The surface that this antibody Fv covered on its target, a DUF1795 domain-containing protein from Enterobacterales, was a stretch of β-strand bordered by loops and helices. It was rich in acidic side chains, with polar residues, an arginine and a proline along the strands. All structures and effects on binding described here came from a structure prediction model, and none from a laboratory test.

Target sequence: MSDVKYTLSEGTLTLPEAVQDRSMTILSLPKAGASLVLTRAWDVKPGDEEAYLKSQVAKIKRDMKKFTGGEAQDTQVGGRPAQEVALRFENHGVTVHEQLATTMLDDHLLVMAMSRTAPFDEDALALWESIKAGLEFTPGEGA

Starting design: VH: QVQLQESGPGLVKPSQTLSLTCSFSGFSVSSPSFSAGWIRQPSGKGLEWLAYILSSGSLYYNPSLKSRLTISKDTSKNQVSLKITSVTAADTAVYFCARVKRGTIDYWGQGTLVTVSS VL: DIQMTQSTSSLSASVGDRVTITCRASQRIDSSLAWYQQKPGKAVKLLIYYADKLQSGVPSRFSGSGSGTDYTLTISSLQQEDFATYFCQQAYTYPYTFGQGTKLEIK

The predicted pose of the binder on its target:
Amino acid sequence: MSDVKYTLSEGTLTLPEAVQDRSMTILSLPKAGASLVLTRAWDVKPGDEEAYLKSQVAKIKRDMKKFTGGEAQDTQVGGRPAQEVALRFENHGVTVHEQLATTMLDDHLLVMAMSRTAPFDEDALALWESIKAGLEFTPGEGA
Amino acid sequence: QVQLQESGPGLVKPSQTLSLTCSFSGFSVSSPSFSAGWIRQPSGKGLEWLAYILSSGSLYYNPSLKSRLTISKDTSKNQVSLKITSVTAADTAVYFCARVKRGTIDYWGQGTLVTVSS
Amino acid sequence: DIQMTQSTSSLSASVGDRVTITCRASQRIDSSLAWYQQKPGKAVKLLIYYADKLQSGVPSRFSGSGSGTDYTLTISSLQQEDFATYFCQQAYTYPYTFGQGTKLEIK
Repeated sequence: MSDVKYTLSEGTLTLPEAVQDRSMTILSLPKAGASLVLTRAWDVKPGDEEAYLKSQVAKIKRDMKKFTGGEAQDTQVGGRPAQEVALRFENHGVTVHEQLATTMLDDHLLVMAMSRTAPFDEDALALWESIKAGLEFTPGEGA
Repeated sequence: QVQLQESGPGLVKPSQTLSLTCSFSGFSVSSPSFSAGWIRQPSGKGLEWLAYILSSGSLYYNPSLKSRLTISKDTSKNQVSLKITSVTAADTAVYFCARVKRGTIDYWGQGTLVTVSS
Repeated sequence: DIQMTQSTSSLSASVGDRVTITCRASQRIDSSLAWYQQKPGKAVKLLIYYADKLQSGVPSRFSGSGSGTDYTLTISSLQQEDFATYFCQQAYTYPYTFGQGTKLEIK
């Protein structure tokens, strides 16, 4: 069986089989006062991404205090169609403002969340748009 | 009962600006779940995507026409508009407005023919 | 830009036939493909989205399949009202692009 390469920020692993990347990427943007989290949902089928987003919002509403959430709206991530929702809630006494976006890939849903303790002002919204637009997807291989 | 109806000039002279309006019924252009767009089809030819506007207001234009296109939304009239500047005979086509969800067009207008002729 | 190719520009068939129409993308599009039906004097109609999902109100004789770069639209038993031009469209990334169309004509 052919070995598979898996690349992370420190280098490359060689593994004996294909993997599903279930890692979480957590980035701090201290000048923006924000964190950025990327996760993957491997059990979401094309066309079911709206239901997934609703379920994630419902989980936050259940688990957090003082929840408010907007309606999901169309957006783009790296030129691909996506959905996003703006959320506000309280976590351990701290108000959190969050932008949550999902985009469907061939075999998993990519989930991006940007969180701040300050509201999303014009500059923070522009940063969020820039991060979404700037994602460059790894090209898929043909047949 | 979502319906889209294009309105346009029918005939436009070369070098002028072509203005099109799409009126929505059964659906609000303010709805966050959907986008609006414009497609055209020259006679006997294929469909060409022109522009779309996200519910957020973000704008996307076909790169081959980008400097000539303006898409806008008027929420009070429930309308979306397209302008094409400096038209030529190559802009003669049937123009369709569209409701868009995740890059797919779930409702099309009936189309309006615009002829560019001197 | 992603080019969409429908290799057959026209196809002749009879009522009751099973018909397939093909569409190929210039790169993988992760099943982000739609099929549309166009008839003269009528609004264009969405048939299939995400390669294989049937739009509400579309007869079940229509189906879609494919993955990667190769996609098909199938009409399992052709009806008189199905004579039309069929377009594929990639919804993978902007700018969205259409195939050139396949005209389905009565034999």

Residues are numbered sequentially along each chain, and the antibody's are marked VH or VL. At the start, VH Lys101 and Arg102 formed salt bridges with target Glu50 and Glu49, respectively. CDR-H2 lay against target Thr75 and Gln76, CDR-L3 covered target Gly79 to Pro81, and CDR-L1 reached target Asp106. Each variant was made from the current lead, initially the starting design, and compared with it.

## Variant 1: VL D30R

In silico, the VL D30R variant's affinity declined relative to the current lead. VL Asp30 had formed a salt bridge with target Arg80 and a hydrogen bond to the backbone of target Asp106, despite sharing that residue's charge. Arginine gave no reliable pose, so the loss of the bridge was only a possible cause.

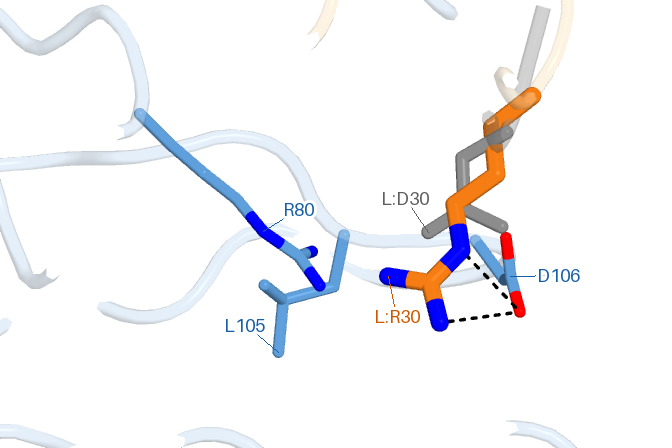
VL D30R beside target Arg80, Leu105 and Asp106, with the old side chain in gray, the new one in orange and target residues in blue. Throughout, dashed lines are the polar contacts of just the one model drawn; only those that persist from model to model count as bonds in the text.

## Variant 2: VH S35K

With VH S35K, the binder was predicted to underperform the current lead. VH Ser35, in CDR-H1, had only grazed target Asp74, and the model could not place the variant with confidence. Lysine would complement the aspartate's charge, but it may have been too long for the space.

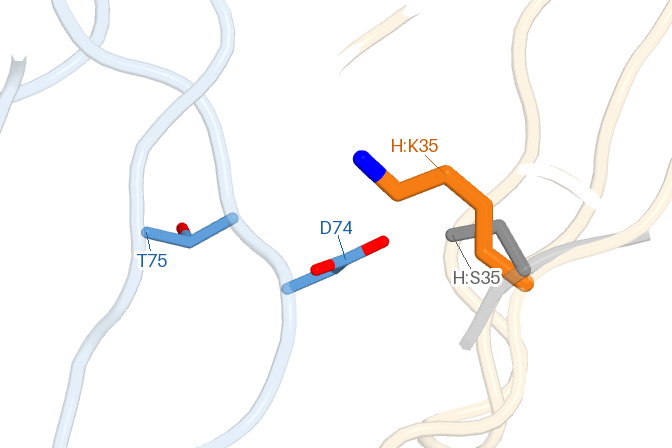
VH S35K, laid onto the earlier design's pose, near target Asp74 and Thr75.

## Variant 3: VL R28S

The computed effect of VL R28S on binding was detrimental. VL Arg28, in CDR-L1, had made a salt bridge with target Asp106 and rested against target Glu141. The variant's pose was uncertain, but a short, neutral serine presumably offered neither the reach nor the charge that suited these acidic loops.

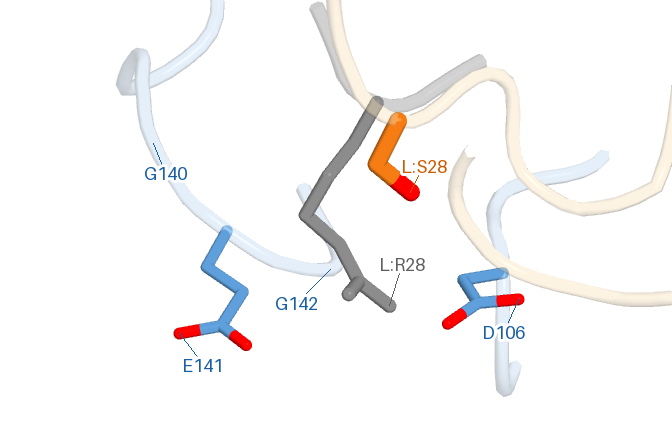
VL R28S with target Asp106 and Glu141.

## Variant 4: VL Y96F

For VL Y96F, the model's call was that binding went up. This CDR-L3 residue leaned on target Pro81 both before and after losing its hydroxyl. The contacts did not explain the gain, although a less polar ring may have suited the proline's nonpolar surface. The variant became the current lead.

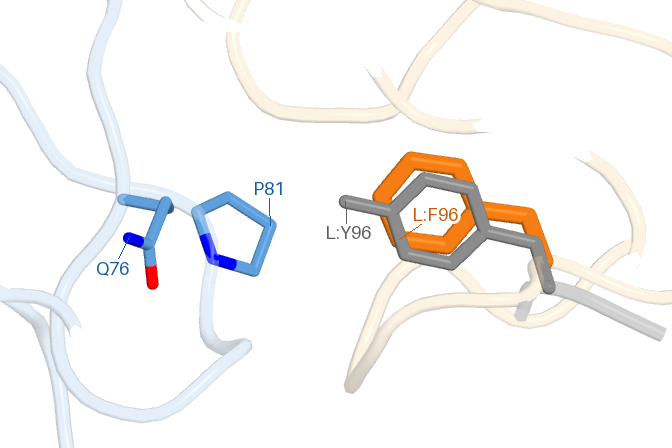
VL Y96F near target Gln76 and Pro81.

## Variant 5: VL Y92W

Per the model, VL Y92W probably did not alter affinity for the target. In the current lead, VL Tyr92 in CDR-L3 made side-chain hydrogen bonds to target Arg80 and Asp106. Tryptophan gave these up but kept the packing and a backbone hydrogen bond to the arginine, suggesting that the hydroxyl was dispensable. Tyrosine stayed.

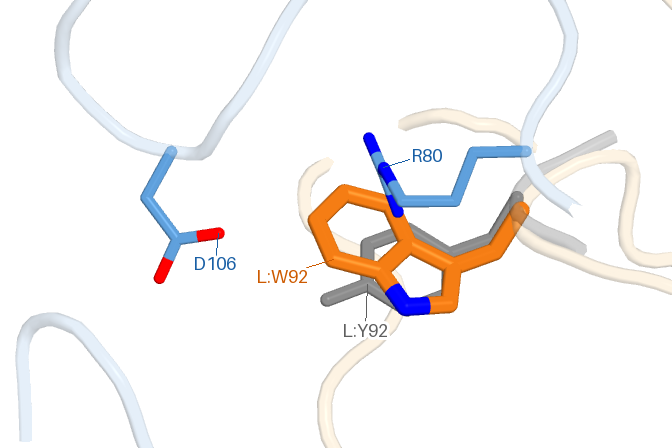
VL Y92W beside target Arg80 and Asp106.

## Variant 6: VH P32Y

VH P32Y appeared inconsequential for predicted binding. Proline and tyrosine at this CDR-H1 position both lay against target Glu71. The larger ring found no additional partner, and the mutation was not carried forward.

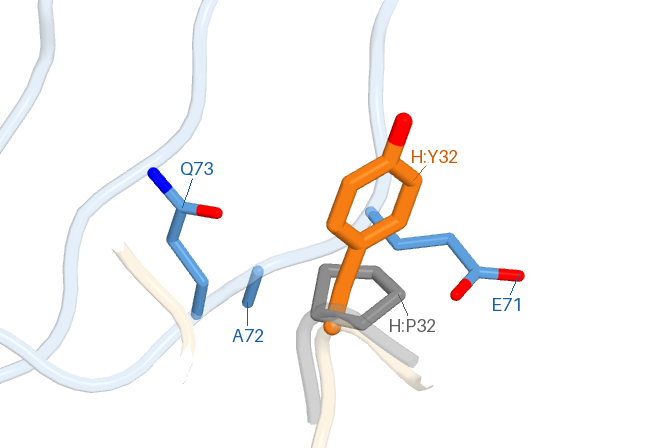
VH P32Y alongside target Glu71, Ala72 and Gln73.

## Variant 7: VL Y94N

The VL Y94N variant's computed affinity was on par with the current lead. The backbone hydrogen bond between this CDR-L3 residue and target Gly79 survived, while the ring's packing gave way to hydrogen bonds with target Gln76 and the Gly79 backbone.

Among other shifts, VH Tyr52 replaced VH Tyr60 in bonding to target Gln76, and VH Ser35 and Ser56 each lost a hydrogen bond to target Asp74. Gains and losses may have cancelled, and the lead was unchanged.

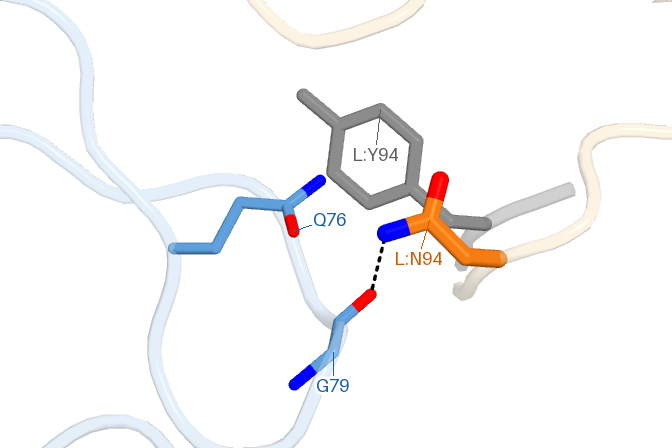
VL Y94N with target Gln76 and Gly79.

## Variant 8: VH V100R

Assessed in the model, VH V100R underperformed the current lead by a wide margin. VH Val100, in CDR-H3, had made only glancing contact with target Asp74, and no dependable pose emerged with arginine. A long, charged side chain may have crowded the interface or disturbed the loop carrying VH Lys101 and Arg102.

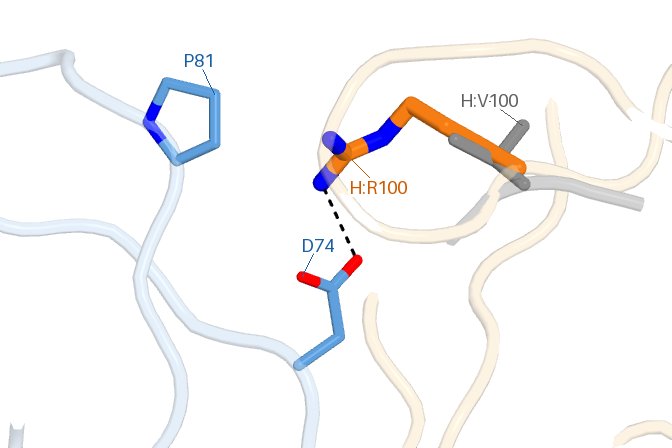
VH V100R near target Asp74 and Pro81.

## Variant 9: VH S56N

The effect of VH S56N on modelled binding was favorable. VH Ser56, in CDR-H2, had hydrogen-bonded to the backbone of target Asp74 and touched target Thr75. Asparagine lost those bonds but settled against target Gln73 and Thr75 and hydrogen-bonded to target Thr75, Glu84 and Glu129. Its longer reach and its amide, which both donates and accepts hydrogen bonds, plausibly suited this polar patch. The mutation was carried forward.

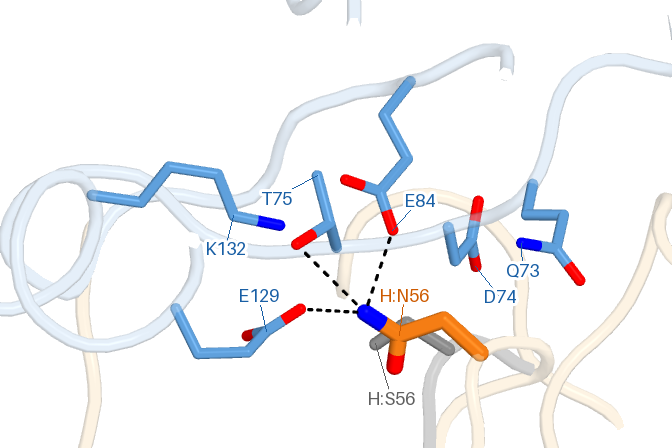
VH S56N among target Gln73, Asp74, Thr75, Glu84 and Glu129.

## Variant 10: VH Y60V

The call for VH Y60V was that predicted binding rose. VH Tyr60, also in CDR-H2, had packed against target Gln76 and hydrogen-bonded to it, whereas valine scarcely reached it. However, new backbone hydrogen bonds linked VH Ser55 to target Gln73 and VH Asn56 to target Asp74. Removing the ring may have let the loop sit better along the strand. This variant became the current lead.

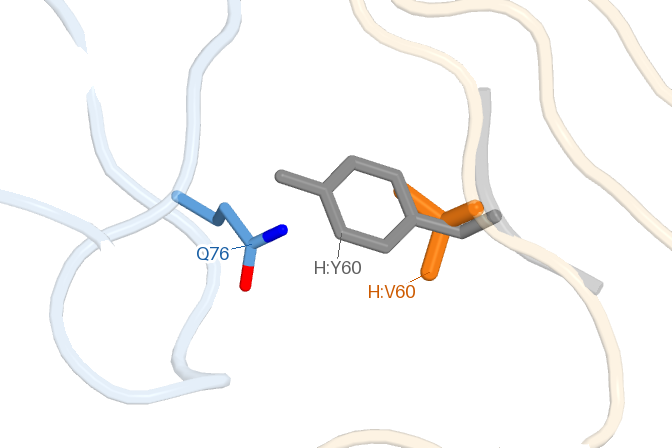
VH Y60V next to target Gln76.

## Variant 11: VH N56S

According to the model, the reversion VH N56S probably left affinity unchanged. Serine lost the hydrogen bonds to target Glu84 and Glu129 but bonded to target Thr75 and the Asp74 backbone. VH Leu54 and Val60 gained contact with target Gln76, and VH Ser58 bonded to target Thr75, while VL Arg28 lost its salt bridge to target Asp106.

Asparagine's earlier advantage thus seemed to depend on its neighbours, fading once VH Val60 was present. It nevertheless remained in the lead.

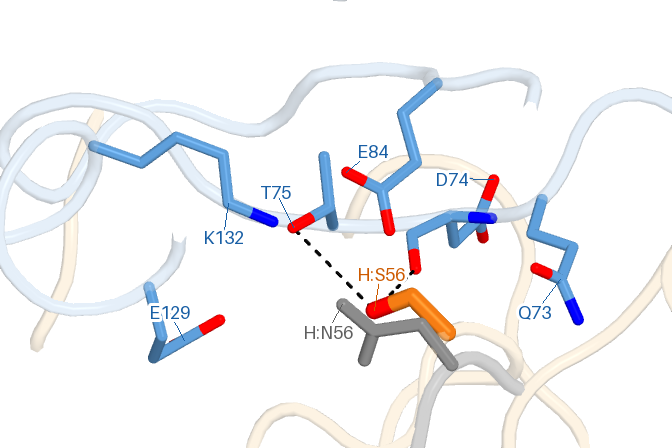
VH N56S among target Gln73, Asp74, Thr75, Glu84 and Glu129.

## Variant 12: VL T93W

VL T93W appeared to make little difference to computed binding. VL Thr93, in CDR-L3, had hydrogen-bonded to the backbone of target Gly79, and tryptophan instead lay against target Arg80. Aromatic rings often pair well with arginine, so this may have been an even trade. Threonine was retained.

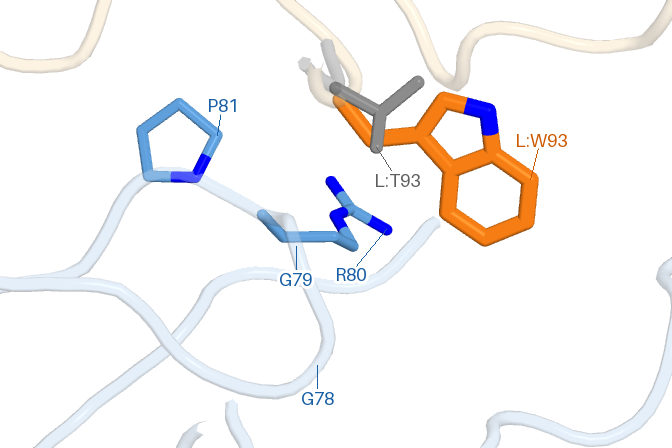
VL T93W beside target Gly79, Arg80 and Pro81.

## Variant 13: VH P32H

In silico, the VH P32H variant's affinity matched that of the current lead. Histidine touched target Glu71 and Gln73 just as proline had, and VH Asn56 added a contact with target Asp74. As with tyrosine earlier, the new side chain's capacity for hydrogen bonding went unused on the target. Proline stayed.

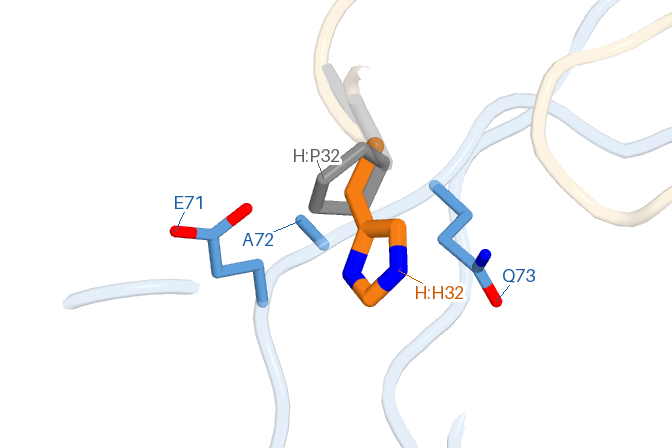
VH P32H alongside target Glu71, Ala72 and Gln73.

## Variant 14: VL Y92G

With VL Y92G, the modelled binder performed like the current lead. Tyrosine's packing and hydrogen bonds with target Arg80 disappeared, leaving glycine just brushing target Gly79 to Pro81. Elsewhere, VL Asp30 met target Leu105 and VH Asn56 packed against target Asp74. Either these compensated, or the tyrosine contributed less than its contacts implied. The mutation was not kept.

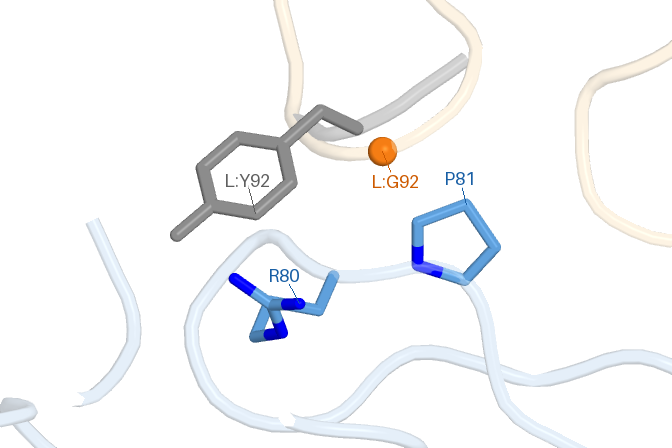
VL Y92G near target Arg80 and Pro81.

## Variant 15: VL D30R

The predicted effect of VL D30R on this later lead was neutral. Arginine lay against target Pro46, Met104 and Asp106 and hydrogen-bonded to the backbone of target Leu105 and Asp106. Meanwhile, VH Arg102 lost a salt bridge to target Glu50, and VL Tyr50 a hydrogen bond to target Glu49.

VL Asp30 no longer bridged to target Arg80 in this lead, which may explain why replacing it cost less than in the starting design. Aspartate was retained.

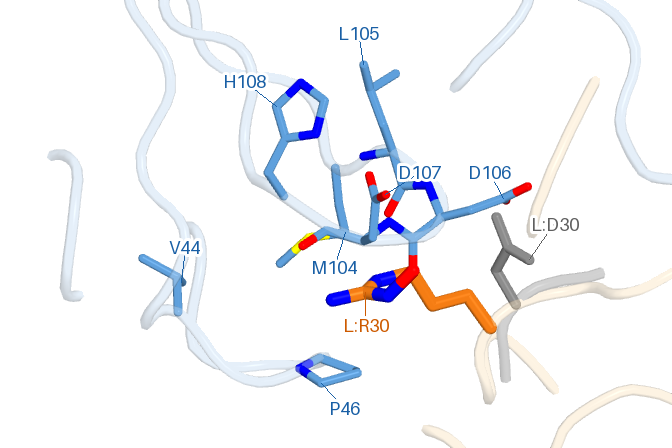
VL D30R with target Pro46, Met104, Leu105 and Asp106.

## Variant 16: VL F96I

For VL F96I, the prediction was that binding went up. Phenylalanine had rested on target Pro81, whereas isoleucine made no consistent contact with the target. New packing joined VL Ser31 to target Pro46, VL Tyr94 to target Arg80 and VH Asn56 to target Asp74, although the same VH Arg102 and VL Tyr50 bonds were lost as in the previous variant.

The benefit was probably indirect, with a smaller hydrophobic residue letting the surrounding loops settle. The variant became the current lead.

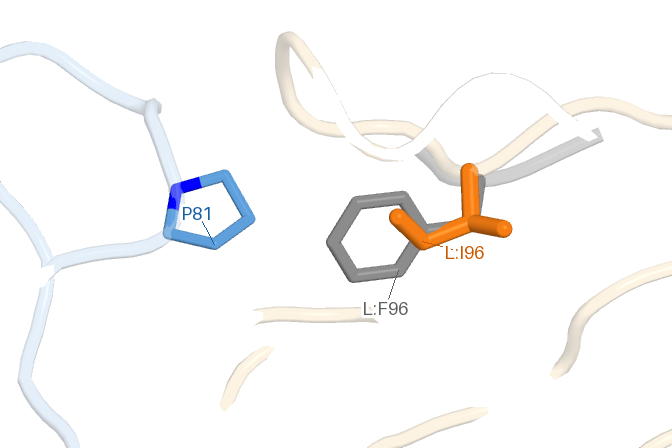
VL F96I near target Pro81.

## Variant 17: VH V100Y

Per the model, VH V100Y probably lowered affinity for the target. Like valine, tyrosine only skimmed target Asp74, and VL Ser31 lost its contact with target Pro46. Since arginine had also been unfavorable here, excess bulk was a plausible shared cause, though the contacts did not establish it.

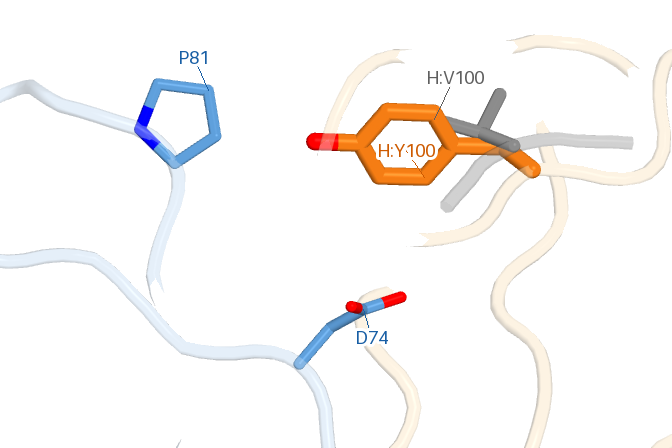
VH V100Y near target Asp74 and Pro81.

## The final design and the target's preferences

The best design overall was variant 16, which differed from the start by VH S56N+Y60V and VL Y96I, the last reached by way of phenylalanine. Its predicted binding was far better than the starting design's, and its interface was modelled with confidence.

Final design: VH: QVQLQESGPGLVKPSQTLSLTCSFSGFSVSSPSFSAGWIRQPSGKGLEWLAYILSNGSLVYNPSLKSRLTISKDTSKNQVSLKITSVTAADTAVYFCARVKRGTIDYWGQGTLVTVSS VL: DIQMTQSTSSLSASVGDRVTITCRASQRIDSSLAWYQQKPGKAVKLLIYYADKLQSGVPSRFSGSGSGTDYTLTISSLQQEDFATYFCQQAYTYPITFGQGTKLEIK

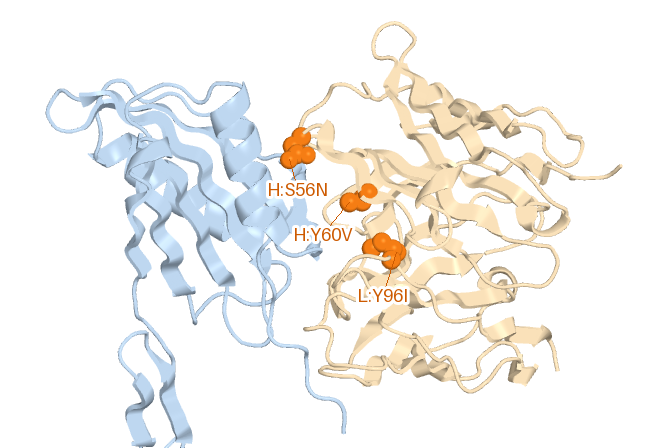
The whole final complex, with the target in pale blue, the binder in pale orange and the side chains changed by VH S56N+Y60V and VL Y96I as orange spheres.

The predictions favored compact CDR-H2 side chains along target Gln73 to Gln76. That meant valine over tyrosine at VH 60 and a small hydrogen-bonding residue at VH 56, where asparagine reached target Glu84 and Glu129 but serine did as well once the valine was present. At VL 96, near target Pro81, they favored a modest nonpolar side chain, with isoleucine ahead of phenylalanine and phenylalanine ahead of tyrosine.

Basic residues faced the acidic border. VH Lys101 and Arg102 paired with target Glu50 and Glu49, though neither was tested by mutation, and arginine was preferred to serine at VL 28, near target Asp106. CDR-L3 held target Gly79 through the backbone of VL 94, and single replacements at VL 92, 93 and 94 were tolerated without gain, as were those at VH 32.

The predictions argued against lysine at VH 35 and against bulky residues at VH 100, especially arginine, while arginine at VL 30 was at best neutral. Acidic as this surface was, they favored a better fit of the loops over added positive charge.